The starting design is an 83-residue minibinder with helices and strands, and it finds no well-defined resting place on its target, a DUF4382 domain-containing protein from unclassified Gemmatimonadota. All structures and binding changes here are computed predictions, not measurements.

Target sequence: MTRSCAELTALTLATGLLLVSCTTDAPDPIAVTLVPSADARAEDAGDAPDADDADDANDIDDDAENPIVARVNLDVTLRGDGHGHGHIKFRQPPDAFFIVFLDTRVRGLEPNTDYQLQRAVDTVVDDNCTSQTWLTLGQLTAPLLLHTDARGKGQAQFSRQLTSPAGTEFDIHFQVIDAVTKAVVLHSGCYQFKVSQ

Starting binder sequence: MRLLELKLPGNISYEEFERRIRAAIEAALKAGKPYMAVPWIDQNDEDRIAFFRVRREDGKLVATRLFSAPAGSPEAEEARRLR

A model of the two together, with the target as the first chain:
């Protein structure tokens, strides 16, 4: 029994439609397995609460001991010129269909005020974030505001689709802006992210 | 016709996205369609179409992202070659 098209690796199937007999179930490394429910995503969105309300001094919390919280890909610090402070737990959970989540917490900002989280990326990976092409983040495609309470604290989980394949690297930096005035109130340093499988 | 083309509302949360994706994969498999096209957004907020191969494996739904292309591009139209 000979299947010449199935045995040739050089068959680049621009479309696999008419050549389904040559299609294998072992595609390239970007395969994502969806779990039968949202259990992995819900547990991976697990929130190590920011129980630390002693301002910005001890906002470095390593969740390595919590098995429900997935490994954070980037732990981003947000700082302003005044008392403002925040952090982003940036994570790409497995089996999340190439969606990233940004669990963002801020404090020391104006009370009862709406803010937006923005990011900019550079495709040249040299630890020098120069892009000023800010993209306002949301809840996937839905708009999402970072709202502060009466104490000037706020939190929100942002999410975004990844287009780049696994292994792609880019430099990324973040800012928080006042949603009305567009003034930058917090900014980050430069971080490097590598898209995982 | 071996491709299911998914349409999504422009303003969708992750939870609704996941529900629609799962339902679309199940519908594609029931109809014998091993491929699915999904609206996507690149890192500059520009529209793309992502193409997936879908299957059921050990009772689980499996989606493999094959590639994406700018919406309306020749690459996307060639991949979509439905008729």
């Amino acid at each position: 029994m000979t299947r010449s098209c199935a045995e040739l690796t050089a068959l680049t199937l621009a479309t696999g439609l008419l050549l389904v007999s040559c299609t294998t179930d072992a595609p390239d490394p970007i395969a994502v397995t969806l779990v039968p429910s949202a259990d992995a995503r819900a547990e991976d969105a697990g929130d190590a609460p920011d129980a630390d309300d002693a301002d910005d001094a001890n906002d470095i919390d390593d969740d390595a001991e919590n098995p429900i919280v997935a490994r954070v890909n980037l732990d981003v610090t947000l700082r302003g010129d005044g008392h403002g402070h925040g952090h982003i737990k940036f994570r790409q959970p497995p089996d999340a269909f190439f969606i990233v989540f940004l669990d963002t917490r801020v404090r020391g900002l104006e009370p009862n005020t709406d803010y937006q989280l923005q990011r900019a990326v550079d495709t040249v990976v040299d630890d020098n974030c120069t892009s000023q092409t800010w993209l306002t983040l949301g809840q996937l495609t839905a708009p999402l505001l970072l709202h502060t309470d009466a104490r000037g604290k706020g939190q929100a989980q942002f999410s975004r689709q990844l287009t780049s394949p696994a292994g792609t690297e880019f430099d990324i930096h973040f800012q928080v802006i006042d949603a009305v005035t567009k003034a930058v109130v917090l900014h980050s340093g430069c971080y490097q992210f590598k898209v995982s499988q | 016709m071996r491709l299911l083309e998914l349409k999504l509302p422009g303003n969708i949360s992750y939870e609704e996205f996941e529900r629609r994706i799962r339902a679309a994969i199940e519908a594609a498999l029931k109809a014998g369609k091993p491929y699915m096209a999904v609206p996507w957004i690149d890192q500059n907020d520009e529209d793309r179409i992502a193409f997936f191969r879908v299957r059921r494996e050990d009772g689980k739904l499996v989606a493999t992202r094959l590639f994406s292309a700018p919406a309306g591009s020749p690459e996307a139209e060639e991949a979509r070659r439905l008729r």

Each round edits the working design, the best binder so far.

## Round 1: Arg2 and Glu18

Problem. The binder takes glutamine in place of both Arg2, in a loop, and Glu18, in helix 1. Neither has known contacts. Is this variant predicted to outperform the starting design at binding?

Solution. No, it is predicted to underperform. Removing two opposite charges leaves the binder without a reliable pose, so contacts offer no explanation.

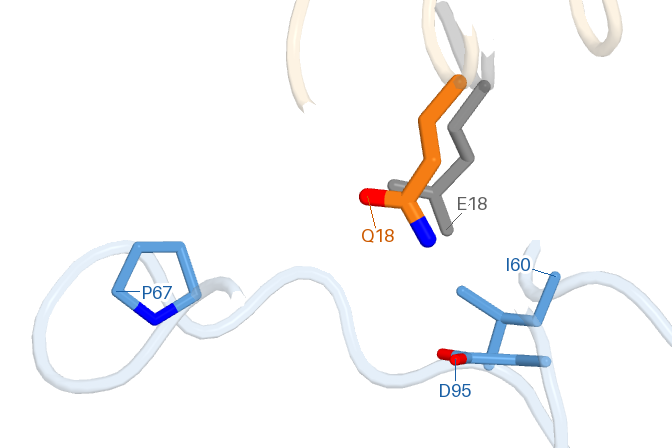
Glutamine in place of Glu18 near target Ile60, Pro67 and Asp95, with the old side chain gray, the new one orange and target residues blue. In every panel, a dashed line is a polar contact in that particular model; the text goes by what most predictions agree on, which may be fewer bonds.

## Round 2: Ala63 and Glu78

Problem. Assume tryptophan in place of Ala63, in strand 3, and tyrosine in place of Glu78, in helix 2, neither with an established partner. Is predicted binding lower?

Solution. Yes, it is predicted to drop. The added aromatic surface produces no settled pose, and the effects of the two edits cannot be separated.

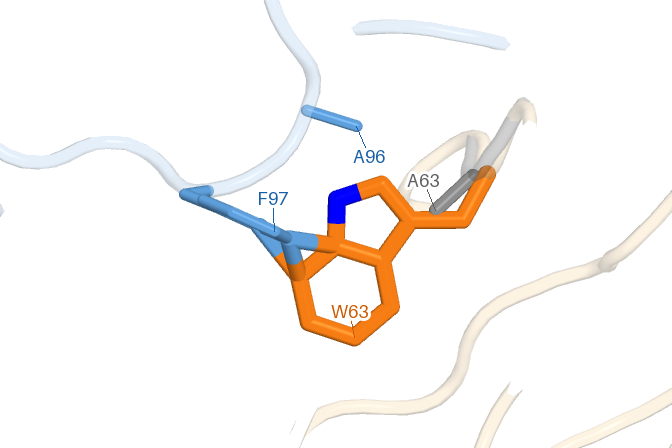
Tryptophan in place of Ala63, with target Ala96 and Phe97.

## Round 3: Thr64 and Glu78

Problem. Serine goes in place of both Thr64, in strand 3, and Glu78, whose contacts are unknown. Is it correct to expect stronger binding than the working design's?

Solution. No, the variant is expected to underperform. With these smaller polar side chains the placement remains uncertain, as does the reason.

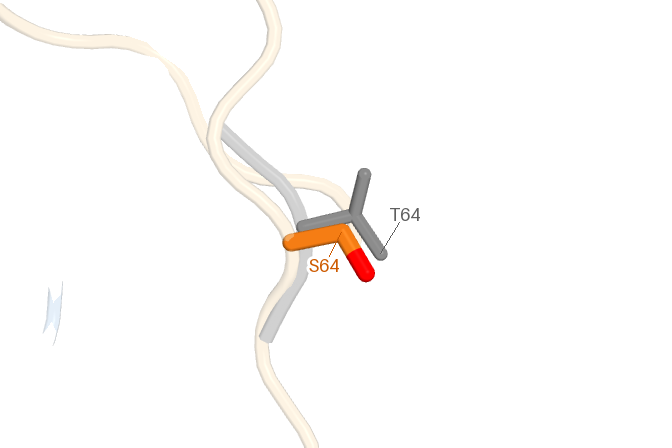
Serine in place of Thr64, with no target residue close enough to draw.

## Round 4: Ile21 and Thr64

Problem. Take methionine in place of Ile21, in helix 1, and glutamate in place of Thr64, both without known partners. Does this strengthen or weaken the modelled complex?

Solution. It strengthens it greatly, and both edits enter the working design. A defined pose appears, with Met21 against target Phe97 and Glu64 against target Thr33 and Val35. Flexible methionine plausibly fits an aromatic ring well, but neither edit is tested alone.

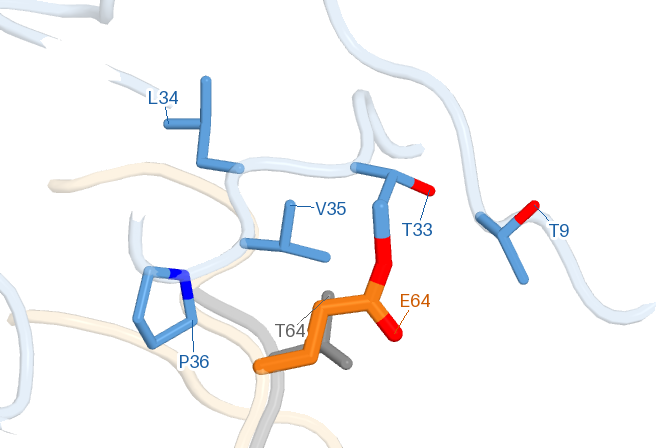
Glutamate in place of Thr64, with target Thr33, Val35 and their neighbours.

## Round 5: Asp42

Problem. The binder's loop residue Asp42 touches target Thr163, and its backbone hydrogen-bonds to target Arg160. Is leucine in place of Asp42 expected to enhance or reduce affinity?

Solution. It is expected to reduce it sharply, and the pose becomes unreliable. Leucine has the same backbone atoms, so aspartate may be helping to shape the loop that presents them.

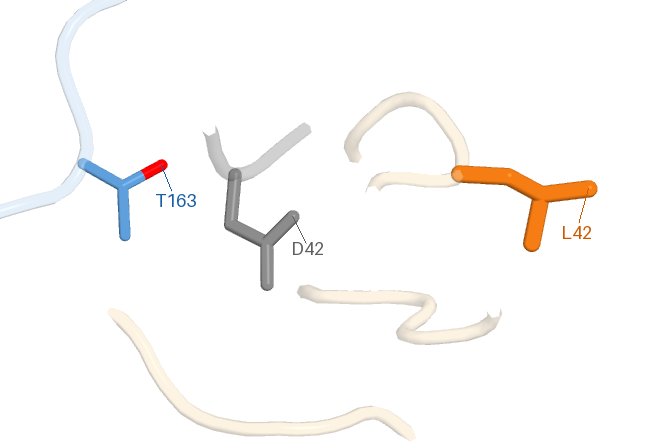
Leucine in place of Asp42, with target Thr163.

## Round 6: Tyr35 and Ala63

Problem. Try aspartate in place of Tyr35, a strand 1 residue with no steady target contact, and histidine in place of Ala63, which rests on target Phe97. Is the variant predicted to outperform the working design?

Solution. No, it is predicted to bind far worse, with no dependable pose. Histidine may crowd Phe97, or aspartate may unsettle the binder's strand; either could be responsible.

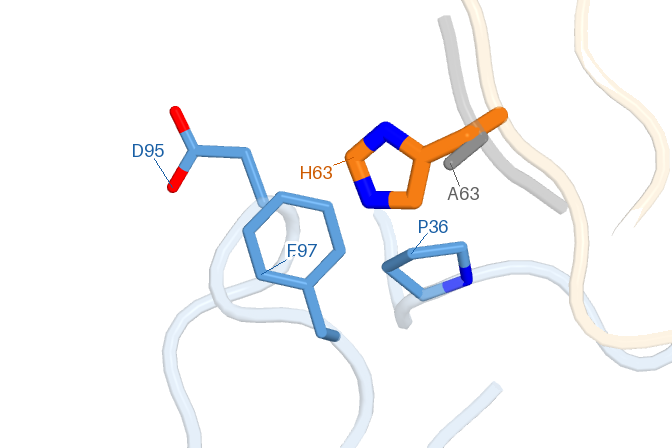
Histidine in place of Ala63, with target Pro36, Asp95 and Phe97.

## Round 7: Phe17

Problem. Phe17, in helix 1, lies against target Phe97, Ile99 and Leu140. With arginine in place of Phe17, is binding predicted to drop?

Solution. Yes, steeply, and the binder loses its defined position. These target side chains are all hydrophobic, so they probably offer nothing to offset the cost of burying a charge.

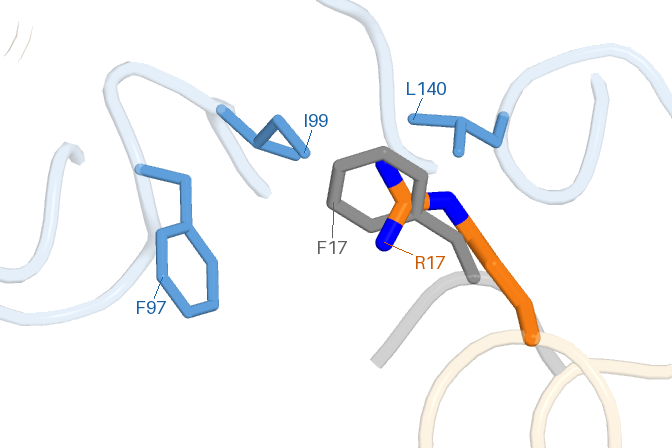
Arginine in place of Phe17, with target Phe97, Ile99 and Leu140.

## Round 8: Arg65

Problem. Arg65, in strand 3, touches target Phe98 and hydrogen-bonds to the backbone of target Leu162, Thr163 and Ser164. Is it correct to expect better binding with valine in place of Arg65?

Solution. No, predicted binding is far worse. Val65 meets target Phe98, Ser164 and Pro165 but cannot make those hydrogen bonds. The pose shifts, adding contacts with target Phe97 and Thr163 while losing others with Gln139, Thr141 and Gln161. Valine may be too short to compensate.

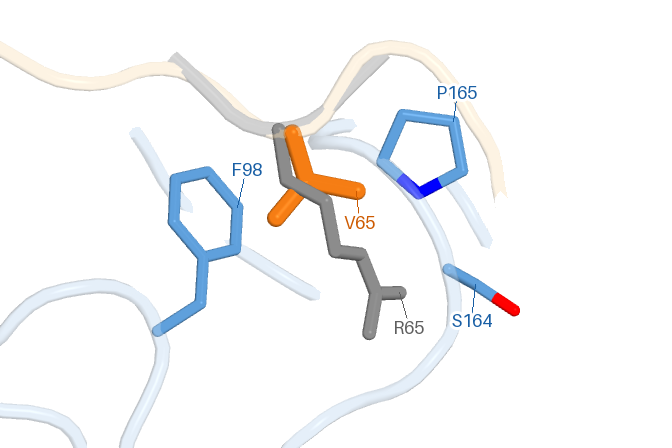
Valine in place of Arg65, with target Phe98, Ser164 and Pro165.

## Round 9: Arg83

Problem. Arg83 ends the binder's chain and has no lasting target contact. Does tyrosine in place of Arg83 strengthen or weaken the predicted complex?

Solution. It weakens it greatly, leaving no trustworthy pose. The contacts do not explain this result.

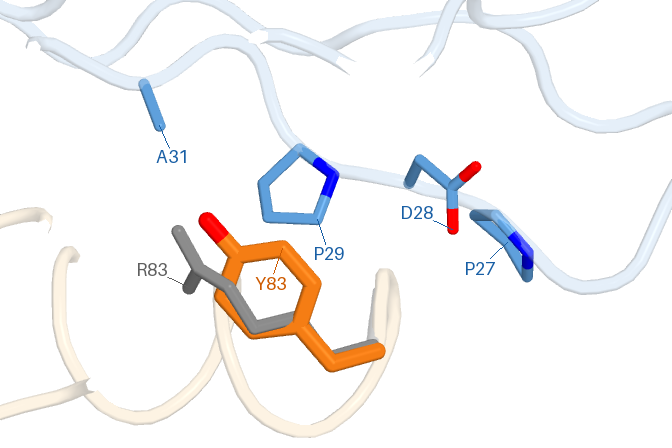
Tyrosine in place of Arg83, with target Pro27, Asp28, Pro29 and Ala31.

## Round 10: Arg65

Problem. Arg65 still touches target Phe98 and bonds to the target backbone from Leu162 to Ser164. Is methionine in place of Arg65 expected to enhance or reduce affinity?

Solution. It is expected to enhance it, and the working design keeps Met65, which nestles against target Phe98, Thr163, Ser164 and Pro165. The binder shifts: its Tyr14 reaches target Ala96 and its Arg22 and Ile25 reach target Phe97, while its Ile12 loses hydrogen bonds to target Thr141. Methionine offers much of arginine's reach without the charge, and probably fills this space better than valine.

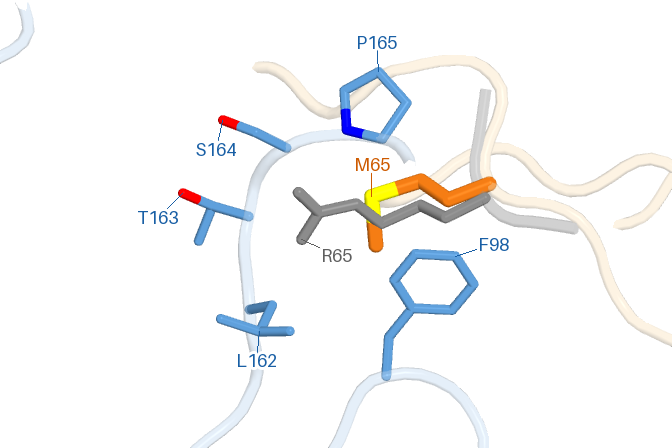
Methionine in place of Arg65, with target Phe98 and Leu162 through Pro165.

## Round 11: Ala63

Problem. Ala63 rests on target Phe97, and its backbone hydrogen-bonds to target Gln197. With proline in place of Ala63, is the variant predicted to outperform the working design?

Solution. No, they are predicted to perform alike, so alanine stays. Pro63 keeps both interactions, while a shift in pose trades some contacts elsewhere. A compact nonpolar side chain seems sufficient here.

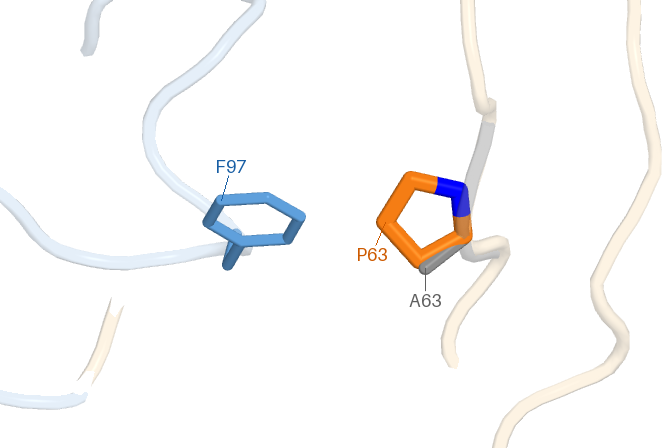
Proline in place of Ala63, with target Phe97.

## Round 12: Tyr14 and Gln43

Problem. Assume arginine in place of Tyr14, which sits in helix 1 against target Ala96, Ile99 and Phe101, and leucine in place of Gln43, a loop residue without a steady partner. Is binding predicted to drop?

Solution. Yes, heavily, and no clear pose survives. Putting a charge against that hydrophobic patch is a plausible cause, though Leu43 may contribute.

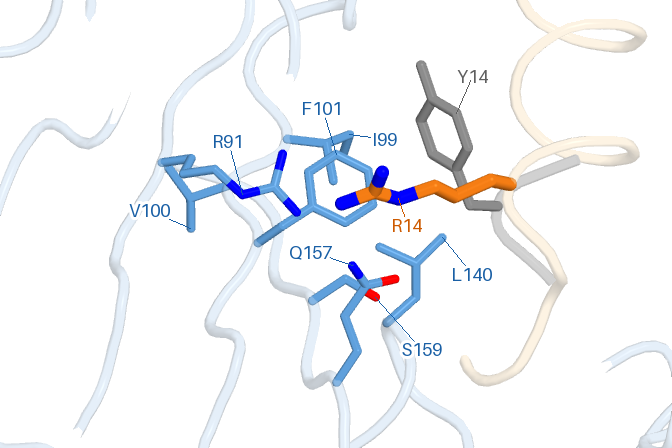
Arginine in place of Tyr14, with target Ile99, Phe101, Leu140 and nearby residues.

## Round 13: Ala50

Problem. Ala50, in strand 2, makes no consistent target contact. Is it correct to expect better binding with phenylalanine in place of Ala50?

Solution. Yes, it is predicted to outperform the working design and is carried forward. Phe50 lies against target Gln161 and Thr163, apparently spanning a gap that alanine cannot. The gain comes despite a shift that costs the binder's Trp40 its hold on target Leu162 and Thr163, and its Ile41 a contact with target Thr141.

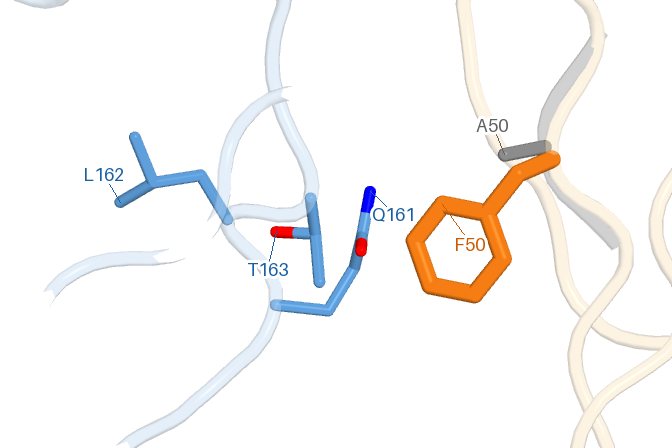
Phenylalanine in place of Ala50, with target Gln161, Leu162 and Thr163.

## Round 14: Met65

Problem. Met65 contacts target Phe98, Thr163, Ser164 and Pro165. With Phe50 present, does arginine in place of Met65 strengthen or weaken the modelled complex?

Solution. It weakens it greatly, and the pose becomes uncertain. Arginine allowed a defined pose earlier, so the interface as now arranged may depend more on uncharged packing here.

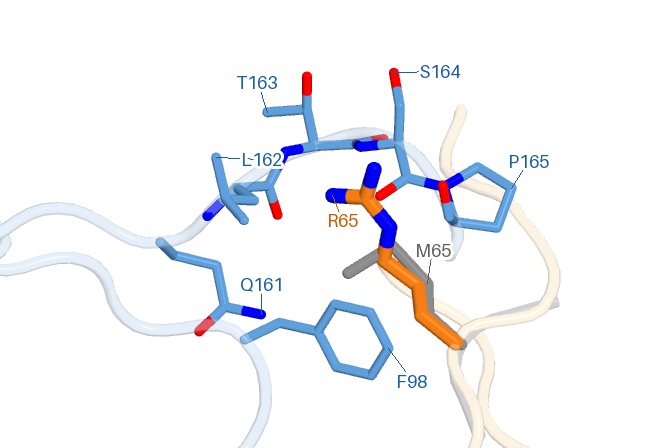
Arginine in place of Met65, with target Phe98 and Gln161 through Pro165.

## Round 15: Gln43 and Met65

Problem. Combine tryptophan in place of Gln43, which now touches target Thr141, with arginine in place of Met65, the partner of target Phe98 and Thr163 through Pro165. Is the pair expected to enhance or reduce affinity?

Solution. It is expected to reduce it greatly. The binder docks differently, with Trp43 among target Phe90, Val100, Arg119, Arg160, Leu162, Phe170 and Ile172. Arg65 touches target Phe98 and bonds to the backbone of target Leu162. The new arrangement seems a poor trade, though the edits are confounded.

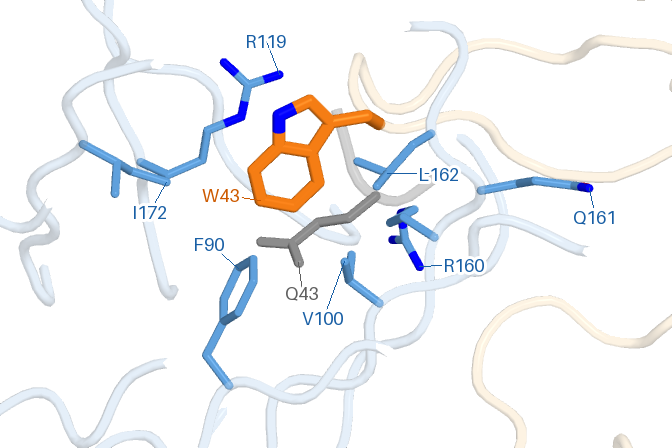
Tryptophan in place of Gln43 in the double variant, with target Phe90, Arg119, Leu162 and nearby residues.

## Round 16: Gln43

Problem. Now take tryptophan in place of Gln43 alone, replacing the side chain that touches target Thr141. Is this variant predicted to outperform the working design?

Solution. No, it is predicted to fall far short. Trp43 enters much the same largely hydrophobic site, again with backbone hydrogen bonds to target Arg119 and Gln161 and a different pose. Tryptophan alone therefore suffices for the loss, perhaps because seating it pulls the binder from a better overall fit.

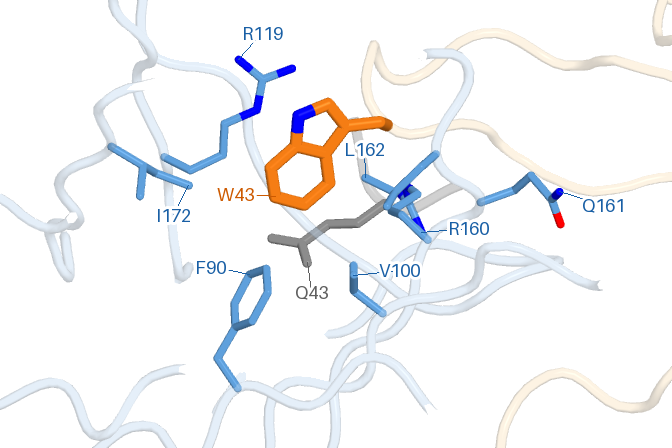
Tryptophan in place of Gln43, with target Phe90, Val100, Arg119, Leu162 and nearby residues.

## Round 17: Tyr14

Problem. Tyr14 covers target Ala96, Ile99 and Phe101. Assume glycine in place of Tyr14. Is binding predicted to drop?

Solution. Yes, by a large margin. The pose shifts and Gly14 only grazes target Leu140. Losing the ring probably uncovers the hydrophobic patch, and glycine may also loosen helix 1.

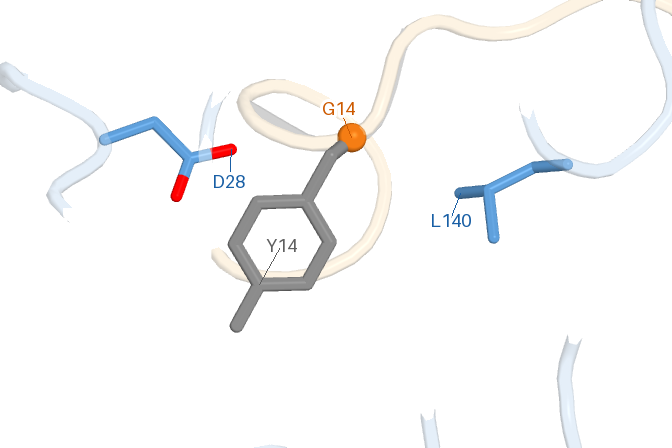
Glycine in place of Tyr14, with target Asp28 and Leu140.

## Round 18: Asn44

Problem. The binder's loop residue Asn44 just brushes target Leu135. Is it correct to expect better binding with glutamate in place of Asn44?

Solution. No, predicted binding is on par, so asparagine stays. The longer Glu44 touches Leu135 more fully, and a shift adds contacts with target Leu140 and Thr163. The hydrogen bond to target Thr141 passes from binder Gly10 to Ile12. These changes apparently amount to little.

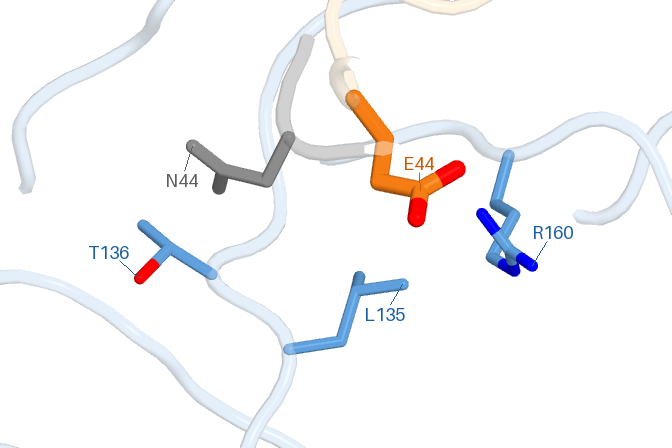
Glutamate in place of Asn44, with target Leu135, Thr136 and Arg160.

## What this target wants

The best design is the working design from round 13, carrying Met21, Phe50, Glu64 and Met65. It has a confidently modelled interface and is predicted to bind far better than the start.

Final binder sequence: MRLLELKLPGNISYEEFERRMRAAIEAALKAGKPYMAVPWIDQNDEDRIFFFRVRREDGKLVAEMLFSAPAGSPEAEEARRLR

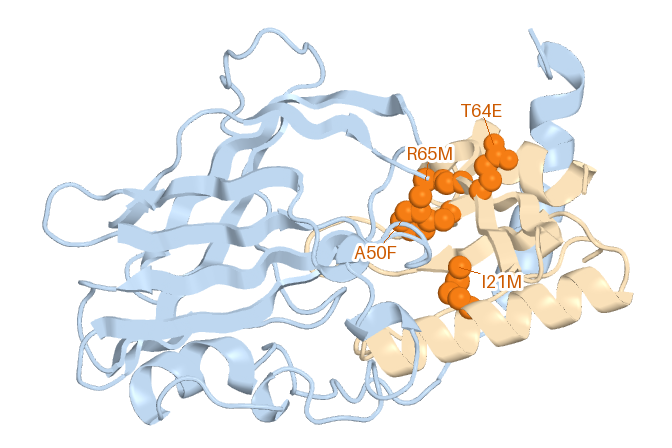
The final complex, with the target pale blue, the binder pale orange and side chains that differ from the start as orange spheres.

The predictions favor covering the target's hydrophobic surface from Ala96 to Phe101, together with Leu140. On the binder, this calls for aromatic rings at 14 and 17, with Met21, Ile25 and a compact residue at 63 gathered around target Phe97. Met21 arrives together with Glu64, so their separate worth is unknown.

Along target Gln161 to Pro165, the predictions favor phenylalanine at binder position 50 and long, uncharged methionine at 65, which joins binder Phe52 on target Phe98. Polar links complete the modelled interface, though their value is not tested separately: binder Lys60 forms a salt bridge with target Asp95, and binder Gly10, Ala63 and Ser68 hydrogen-bond to target Thr141, Gln197 and Thr163, respectively.

The predictions argue against arginine at binder position 17, glycine at 14, valine or arginine at 65, leucine at 42, tryptophan at 43 and, for unclear reasons, tyrosine at 83. Added bulk is favored where it fills a gap in the existing interface, but not where it comes with a different docking of the whole binder.